The binder covers a patch of a Micrococcaceae peroxiredoxin where a helix meets several loops. The helix presents a mix of polar and nonpolar side chains, while the loops are rich in aromatic rings. The design is a 71-residue minibinder that lays two helices across this surface.

Target sequence: MVTGSSLPAPAAGQHAPAFALSNQYGELIESSAMGEDAFFLVFYPFAFSAVCGSELEELQKIHSEFTAQGVRILGISVDHKFALRTYAEQIHCGFDLLADFWPHGAVAKRYGAFNLESGAATRNTFLIQGERIIDSFSSPIHQARAITRYRQALELLK

Starting binder: DKEIEEIIKMLKINIEALIELINEYEEVRNEIKRKGSKEKEEKLKYLGIQIGRFMAEIRKTYEKLIKKINQ

In silico complex, binder last:
């Protein structure tokens, strides 16, 4: 892979790269349609992995804390929408899972959340509002992101 | 038995999704035949990877069903 695909992740205060991706149901989810609504963009490597499953299941358990404040959760991986539909059913996921399948990992690359060797997304989370990065955090590939870190990020919107 | 019914439902959903992935694979392959494209050949590679991962999940779901039936 030539260098131009390995961008640094945007930092807090910087512009959030735009996206328009299908969710697991084939519905188009556009960042431009969010307006001033805040959302978490949660990159993860692949559907059906144990770490990804437990992580997203934990987020689903506390999903009401986010929706009570008008904050959406958007999961995003390089999987095809049909795989994401099955995955969402398997883990009882009630929030959107976005398919960054084709062009492969294009959104992940813009967010500096793409691993060139594996061809998959990394474990980066961005809190986005008004097309700006409010907060971001990550974990190594084999470690789930802590729920407490999500709650800390959520406090920044108050 | 509700647990067995849920596993069977999940298996049906998985199989339907696999059929759709294979249909898209066939469509892309036919597009390559009509007008070759390295971009579409790469898309076919990733569709193949997705099919393979999905087949593994179907197998795991079936194994859960067999274990439950044998209890």

All structures and changes in binding here are computed by a model, not measured. Each step makes one or two substitutions in the current lead, the best design up to that point.

Problem: The binder's N14, in its first helix, only grazes the target's T86. What does N14E do?

Solution: Predicted binding is stronger, and N14E is carried forward. The longer glutamate stays near T86 and also brushes the target's Q90. Its reach may help, though such light contacts explain little.

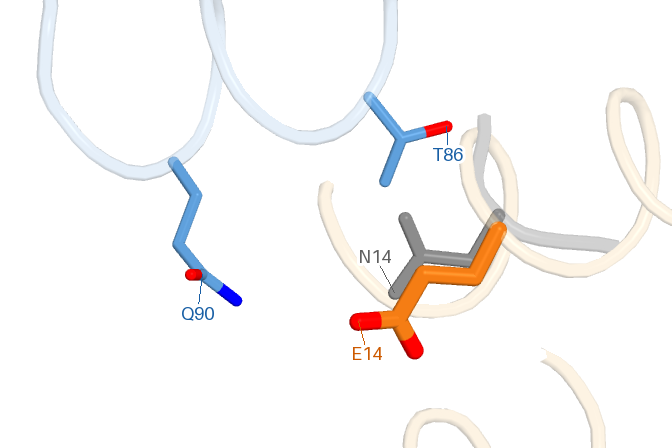
N14E beside target T86 and Q90, with the old side chain in gray, the new one in orange and target residues in blue. Dashes in these pictures mark polar contacts in a single prediction; only those that persist from model to model count as bonds in the text.

Problem: F54, in the binder's second helix, rests against target F48, F82, A83 and T86. What happens when F54Y adds a hydroxyl?

Solution: The substitution is predicted to weaken binding, so F54 stays. Tyrosine hydrogen-bonds to T86 and the backbone of F82 and A83, but the binder's Q50 loses its bonds to target D79 and the H80 backbone. Accommodating the hydroxyl may shift the helix at its neighbors' expense.

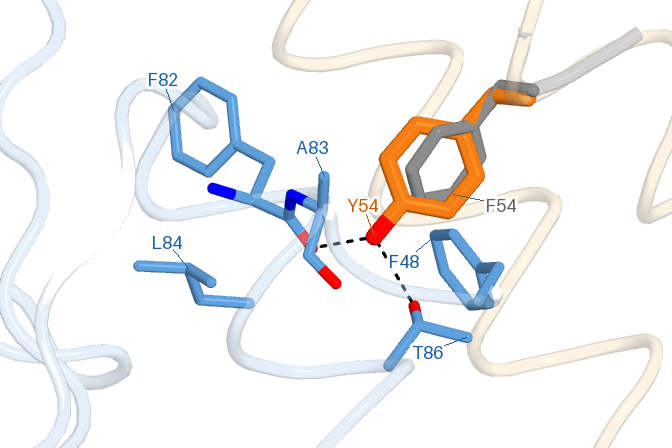
F54Y among target F48, F82, A83 and T86.

Problem: Binder L21 touches target H80 and F82, while binder Y46 lies against F101, W102 and H104. How do L21D and Y46I fare together?

Solution: Predicted binding is weaker, and both are dropped. I46 keeps the same partners. D21 still touches F82 and hydrogen-bonds to H80, but the binder's E24 loses its own bond to that histidine. A charge beside F82 could be costly, as could losing the tyrosine ring.

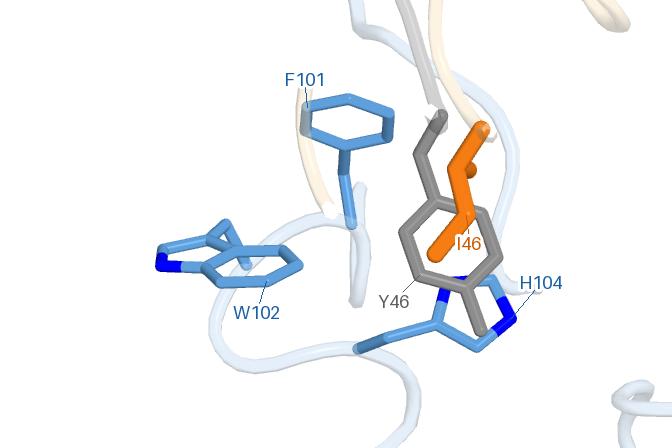
Y46I beside target F101, W102 and H104.

Problem: Binder I13 contacts target T86, and binder K43 contacts W102. What comes of I13L with K43Y?

Solution: The pair is predicted to strengthen binding and joins the current lead. L13 now meets target E89, Y43 spans F101 and W102, and binder E39 gains a hydrogen bond to W102, although Q50 loses its bond to D79. A ring plausibly suits this aromatic loop, but either substitution could be responsible.

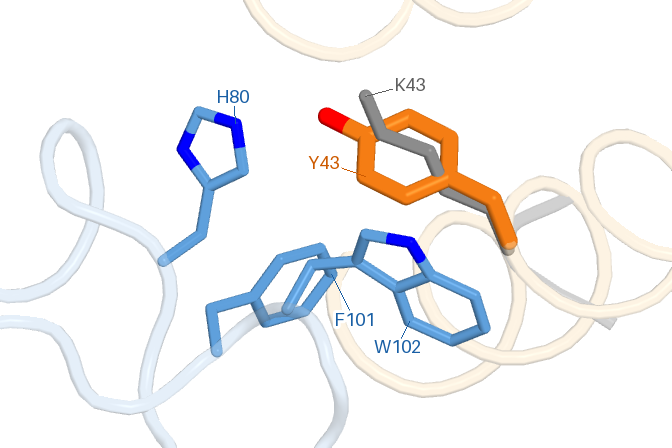
K43Y with target H80, F101 and W102.

Problem: Binder Y43 leans on target F101 and W102, and binder R53 touches F46 and hydrogen-bonds to the A47 backbone. What if Y43K and R53K make both lysine?

Solution: This gives weaker predicted binding, and the current lead stands. K43 reaches only W102, and K53 has no lasting contact with the target. Hydrogen bonds from binder E39 and E57 also vanish. Lysine lacks the flat faces of tyrosine and arginine, which may matter against aromatic rings.

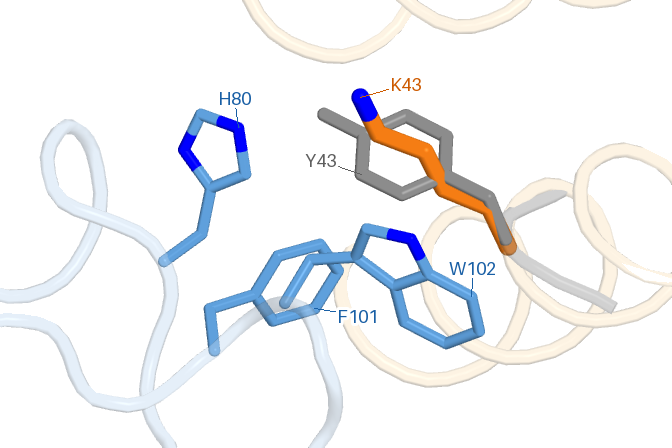
Y43K with target H80, F101 and W102.

Problem: Binder E20 touches target F82 and forms a salt bridge with R85. What follows from E20T plus Y43L, which replaces the ring lying against F101 and W102?

Solution: Binding is predicted to weaken, so neither is kept. T20 retains F82 but gives up the salt bridge. L43 reaches both rings, yet binder E39 loses its hydrogen bond to W102. The cost could lie at either site.

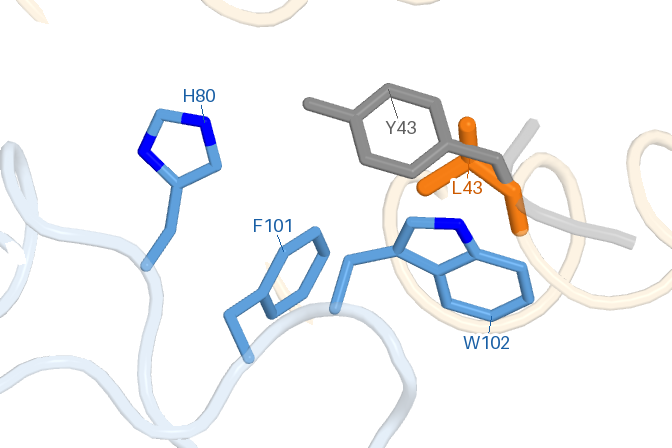
Y43L with target H80, F101 and W102.

Problem: Binder F54 now sits against target F48, A83 and T86. How does the larger ring of F54W do?

Solution: Predicted binding is far weaker, and F54 remains. The model cannot place the binder reliably, so there are no new contacts to read. Tryptophan is probably too bulky here, in keeping with the tyrosine result.

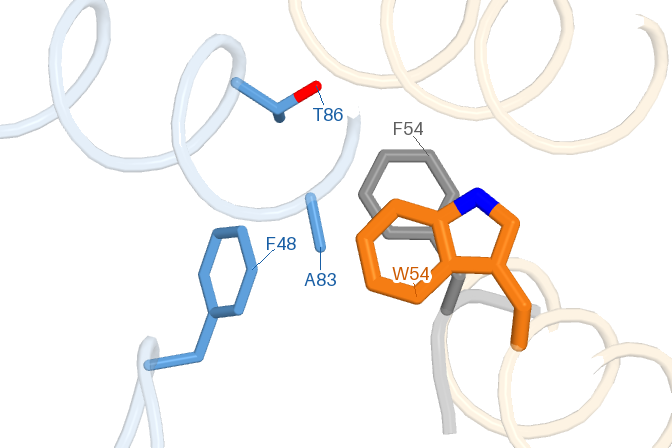
F54W with target F48, A83 and T86.

Problem: Binder E14 contacts target T86, while binder E57 touches F48 and hydrogen-bonds to Q90. What is the effect of shortening both with E14D and E57D?

Solution: The pair is predicted to weaken binding greatly and is discarded. D57 keeps its partners, but D14 only skims T86, and binder A17 parts from target F82. The charges are unchanged, so lost reach is a plausible cause, though the contact changes look modest for so large an effect.

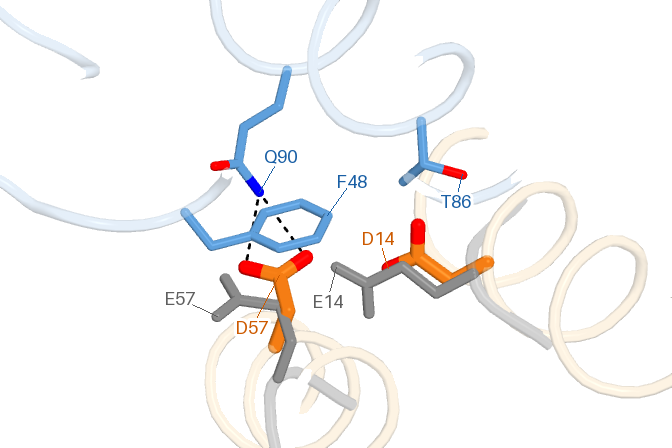
E14D and E57D with target F48, T86 and Q90.

Problem: Binder E57 still lies against target F48 and bonds to Q90. What happens when E57I makes it nonpolar?

Solution: Predicted binding is stronger, and I57 enters the current lead. The hydrogen bond goes, while the F48 contact stays. A compact hydrocarbon probably suits that ring better than a carboxylate, and a hydrogen bond can be worth little when water offers an alternative.

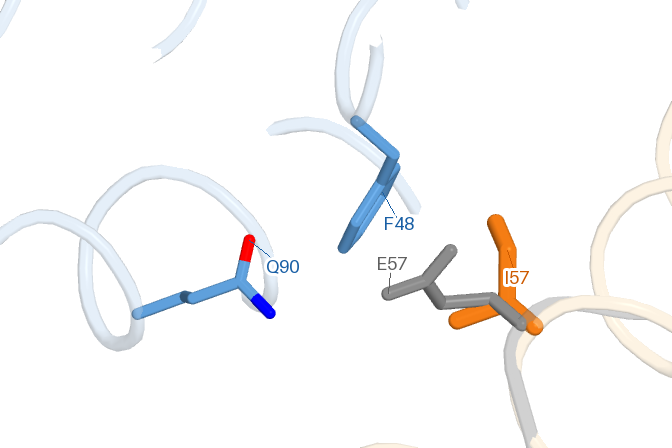
E57I beside target F48 and Q90.

Problem: Binder Q50 touches target H80 and hydrogen-bonds to its backbone, and binder F54 meets F48, A83 and T86. What do Q50L and F54D do together?

Solution: They give much weaker predicted binding and are set aside. No dependable bound arrangement emerges. Leucine's side chain cannot make the hydrogen bond, and aspartate brings charge to a largely nonpolar spot, so either could be at fault.

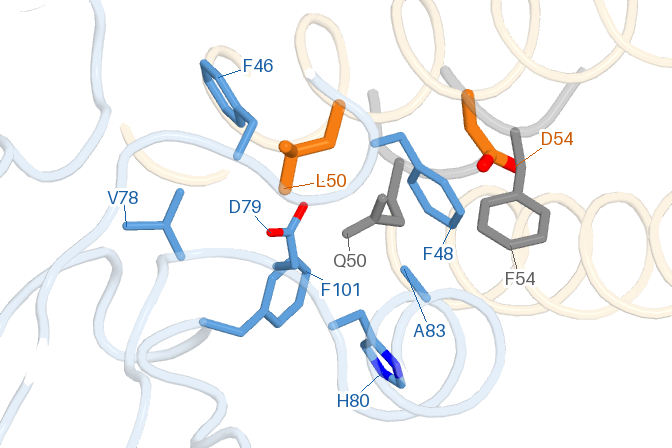
Q50L and F54D amid target residues including F48, D79, H80 and A83.

Problem: In the current lead, binder E39 makes only glancing contact with target W102. Does E39A matter?

Solution: It is predicted to weaken binding, so E39 stays. Alanine also just brushes W102, leaving the result unexplained by these contacts. Glutamate does hydrogen-bond to W102 in several related models, an option alanine lacks.

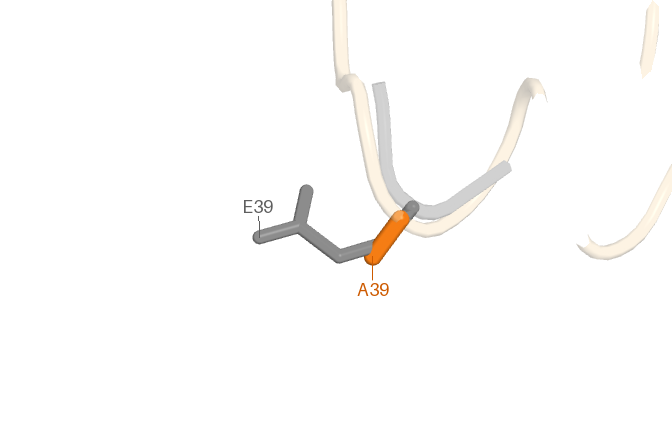
E39A, with no target residue near enough to be drawn.

Problem: Binder Q50 holds target H80 through close contact and a bond to its backbone. What does Q50L do alone?

Solution: Predicted binding is far weaker, and glutamine is retained. Leucine still touches H80 but makes no hydrogen bond, and binder A17 loses target F82. The likely lesson is that covering a polar backbone group without giving it a partner is expensive.

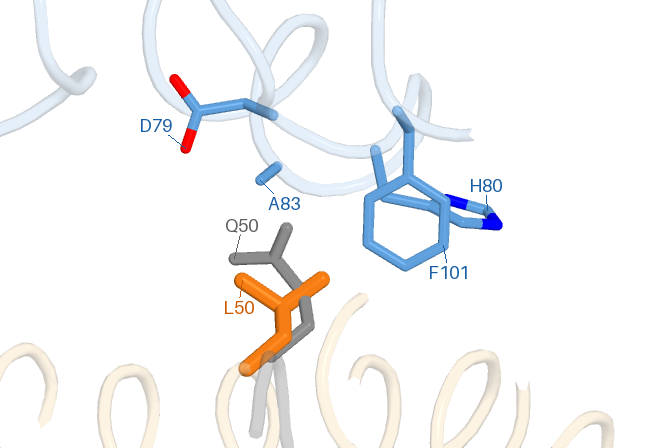
Q50L with target D79, H80, A83 and F101.

Problem: The binder's small A17 sits against target F82. What does the added bulk of A17V bring?

Solution: Binding is predicted to weaken sharply, so alanine stays. Valine touches both F82 and T86, but binder L13 loses E89 and Q50 loses its bond to the H80 backbone. The branched side chain may wedge the surfaces apart.

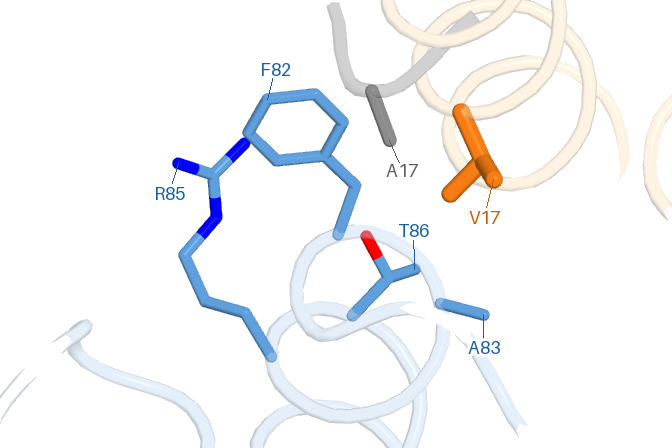
A17V facing target F82, A83, R85 and T86.

Problem: Binder L21 contacts target H80 and F82, and binder L47 contacts F101. How do L21I and L47F change things?

Solution: Predicted binding is much weaker, and both leucines remain. F47 adds contact with H80, but I21 loses F82, and Q50's bond to the H80 backbone disappears again. Both substitutions are nonpolar, which suggests that shape matters around H80.

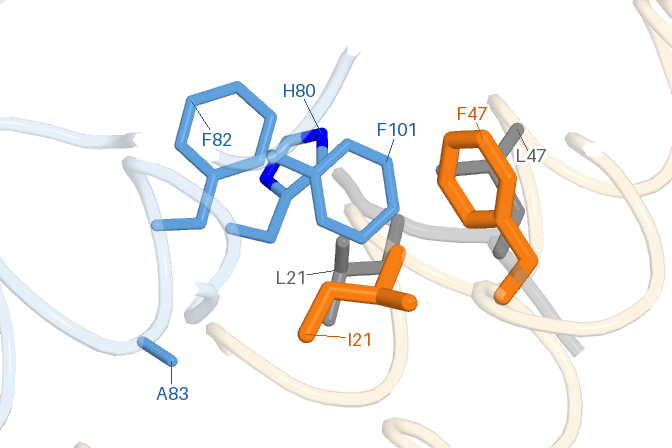
L21I and L47F with target H80, F82, A83 and F101.

Problem: Binder I57 rests against target F48. What happens when I57F offers that ring an aromatic partner?

Solution: The substitution is predicted to weaken binding greatly and is not kept. F57 touches F48, but binder A17 loses F82, R53 loses F46, and Q50 loses its bond to the H80 backbone. Such scattered losses suggest that the larger side chain displaces the binder.

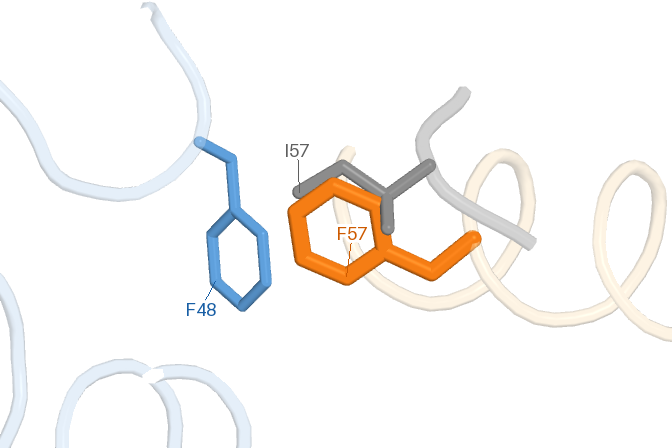
I57F beside target F48.

Problem: Binder M10 lies along target E89 and Q90, and binder F54 against F48, A83 and T86. What results from M10D with F54V?

Solution: Predicted binding is stronger, and both join the current lead. D10 touches Q90 and bonds to it through the backbone, while V54 only grazes A83. Elsewhere, binder L13 gains a backbone hydrogen bond to T86, E14 bonds to Q90, and Q50 meets D79, though A17 loses F82. A smaller residue at 54 may let the first helix settle differently, but neither substitution is tested alone.

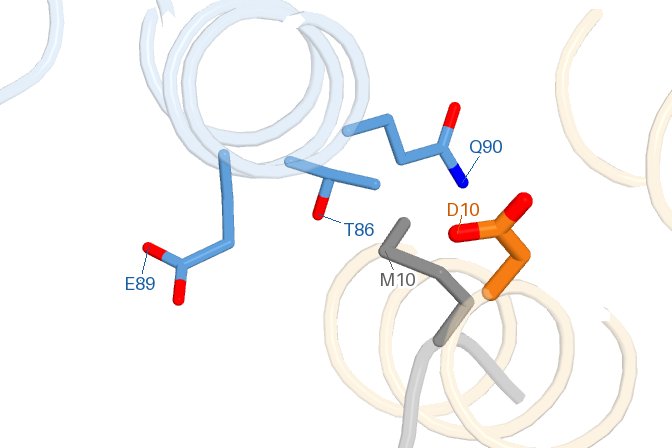
M10D with target T86, E89 and Q90.

Problem: Binder E20 still touches target F82 and pairs with R85. What does removing its side chain with E20G do?

Solution: Predicted binding is about the same, and the current lead keeps E20. Glycine has no salt bridge and hardly reaches F82, so those contacts seem to add little. This hints that Y43L was the costly partner of E20T earlier.

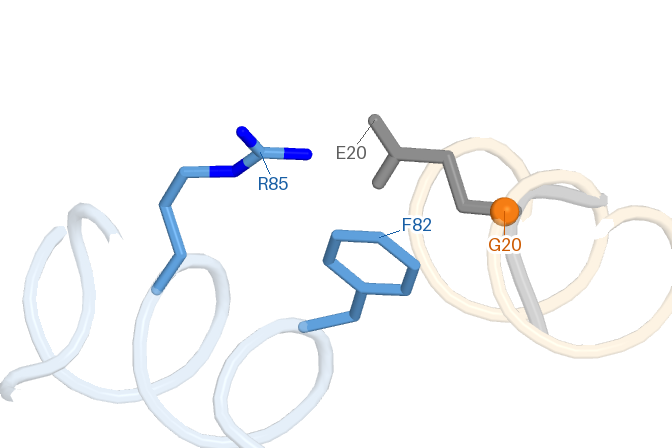
E20G beside target F82 and R85.

The best design overall carries M10D, I13L, N14E, K43Y, F54V and E57I, and its predicted binding is far stronger than that of the starting binder, with a confidently modelled interface.

Final binder: DKEIEEIIKDLKLEIEALIELINEYEEVRNEIKRKGSKEKEEYLKYLGIQIGRVMAIIRKTYEKLIKKINQ

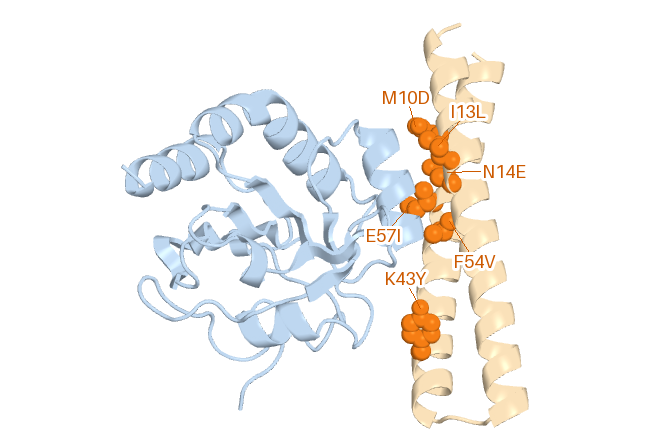
The whole final complex, with the target in pale blue, the binder in pale orange and side chains that differ from the start as orange spheres.

The predictions favor a binder centered on the target's H80. Glutamine at binder position 50 hydrogen-bonds to that residue's backbone, with leucines at 21 and 47 alongside, and many of the designs with much weaker predicted binding lose this bond. At the target's F101 and W102, the favored binder residues are glutamate at 39 and tyrosines at 43 and 46, while arginine at 53 meets target F46. Along the target's helix, the predictions favor glutamate at 14, with aspartate at 10 and leucine at 13. Of these preferences, only those at 14, 39 and 50 rest on single substitutions.

Size appears to matter as much as chemistry. The predictions favor alanine at binder position 17, a compact nonpolar isoleucine at 57 against target F48 and, at least alongside D10, valine at 54. They argue against enlarging 17, putting an aromatic ring at 57, going beyond phenylalanine's size at 54, or trading the polar side chain at 50 for a nonpolar one.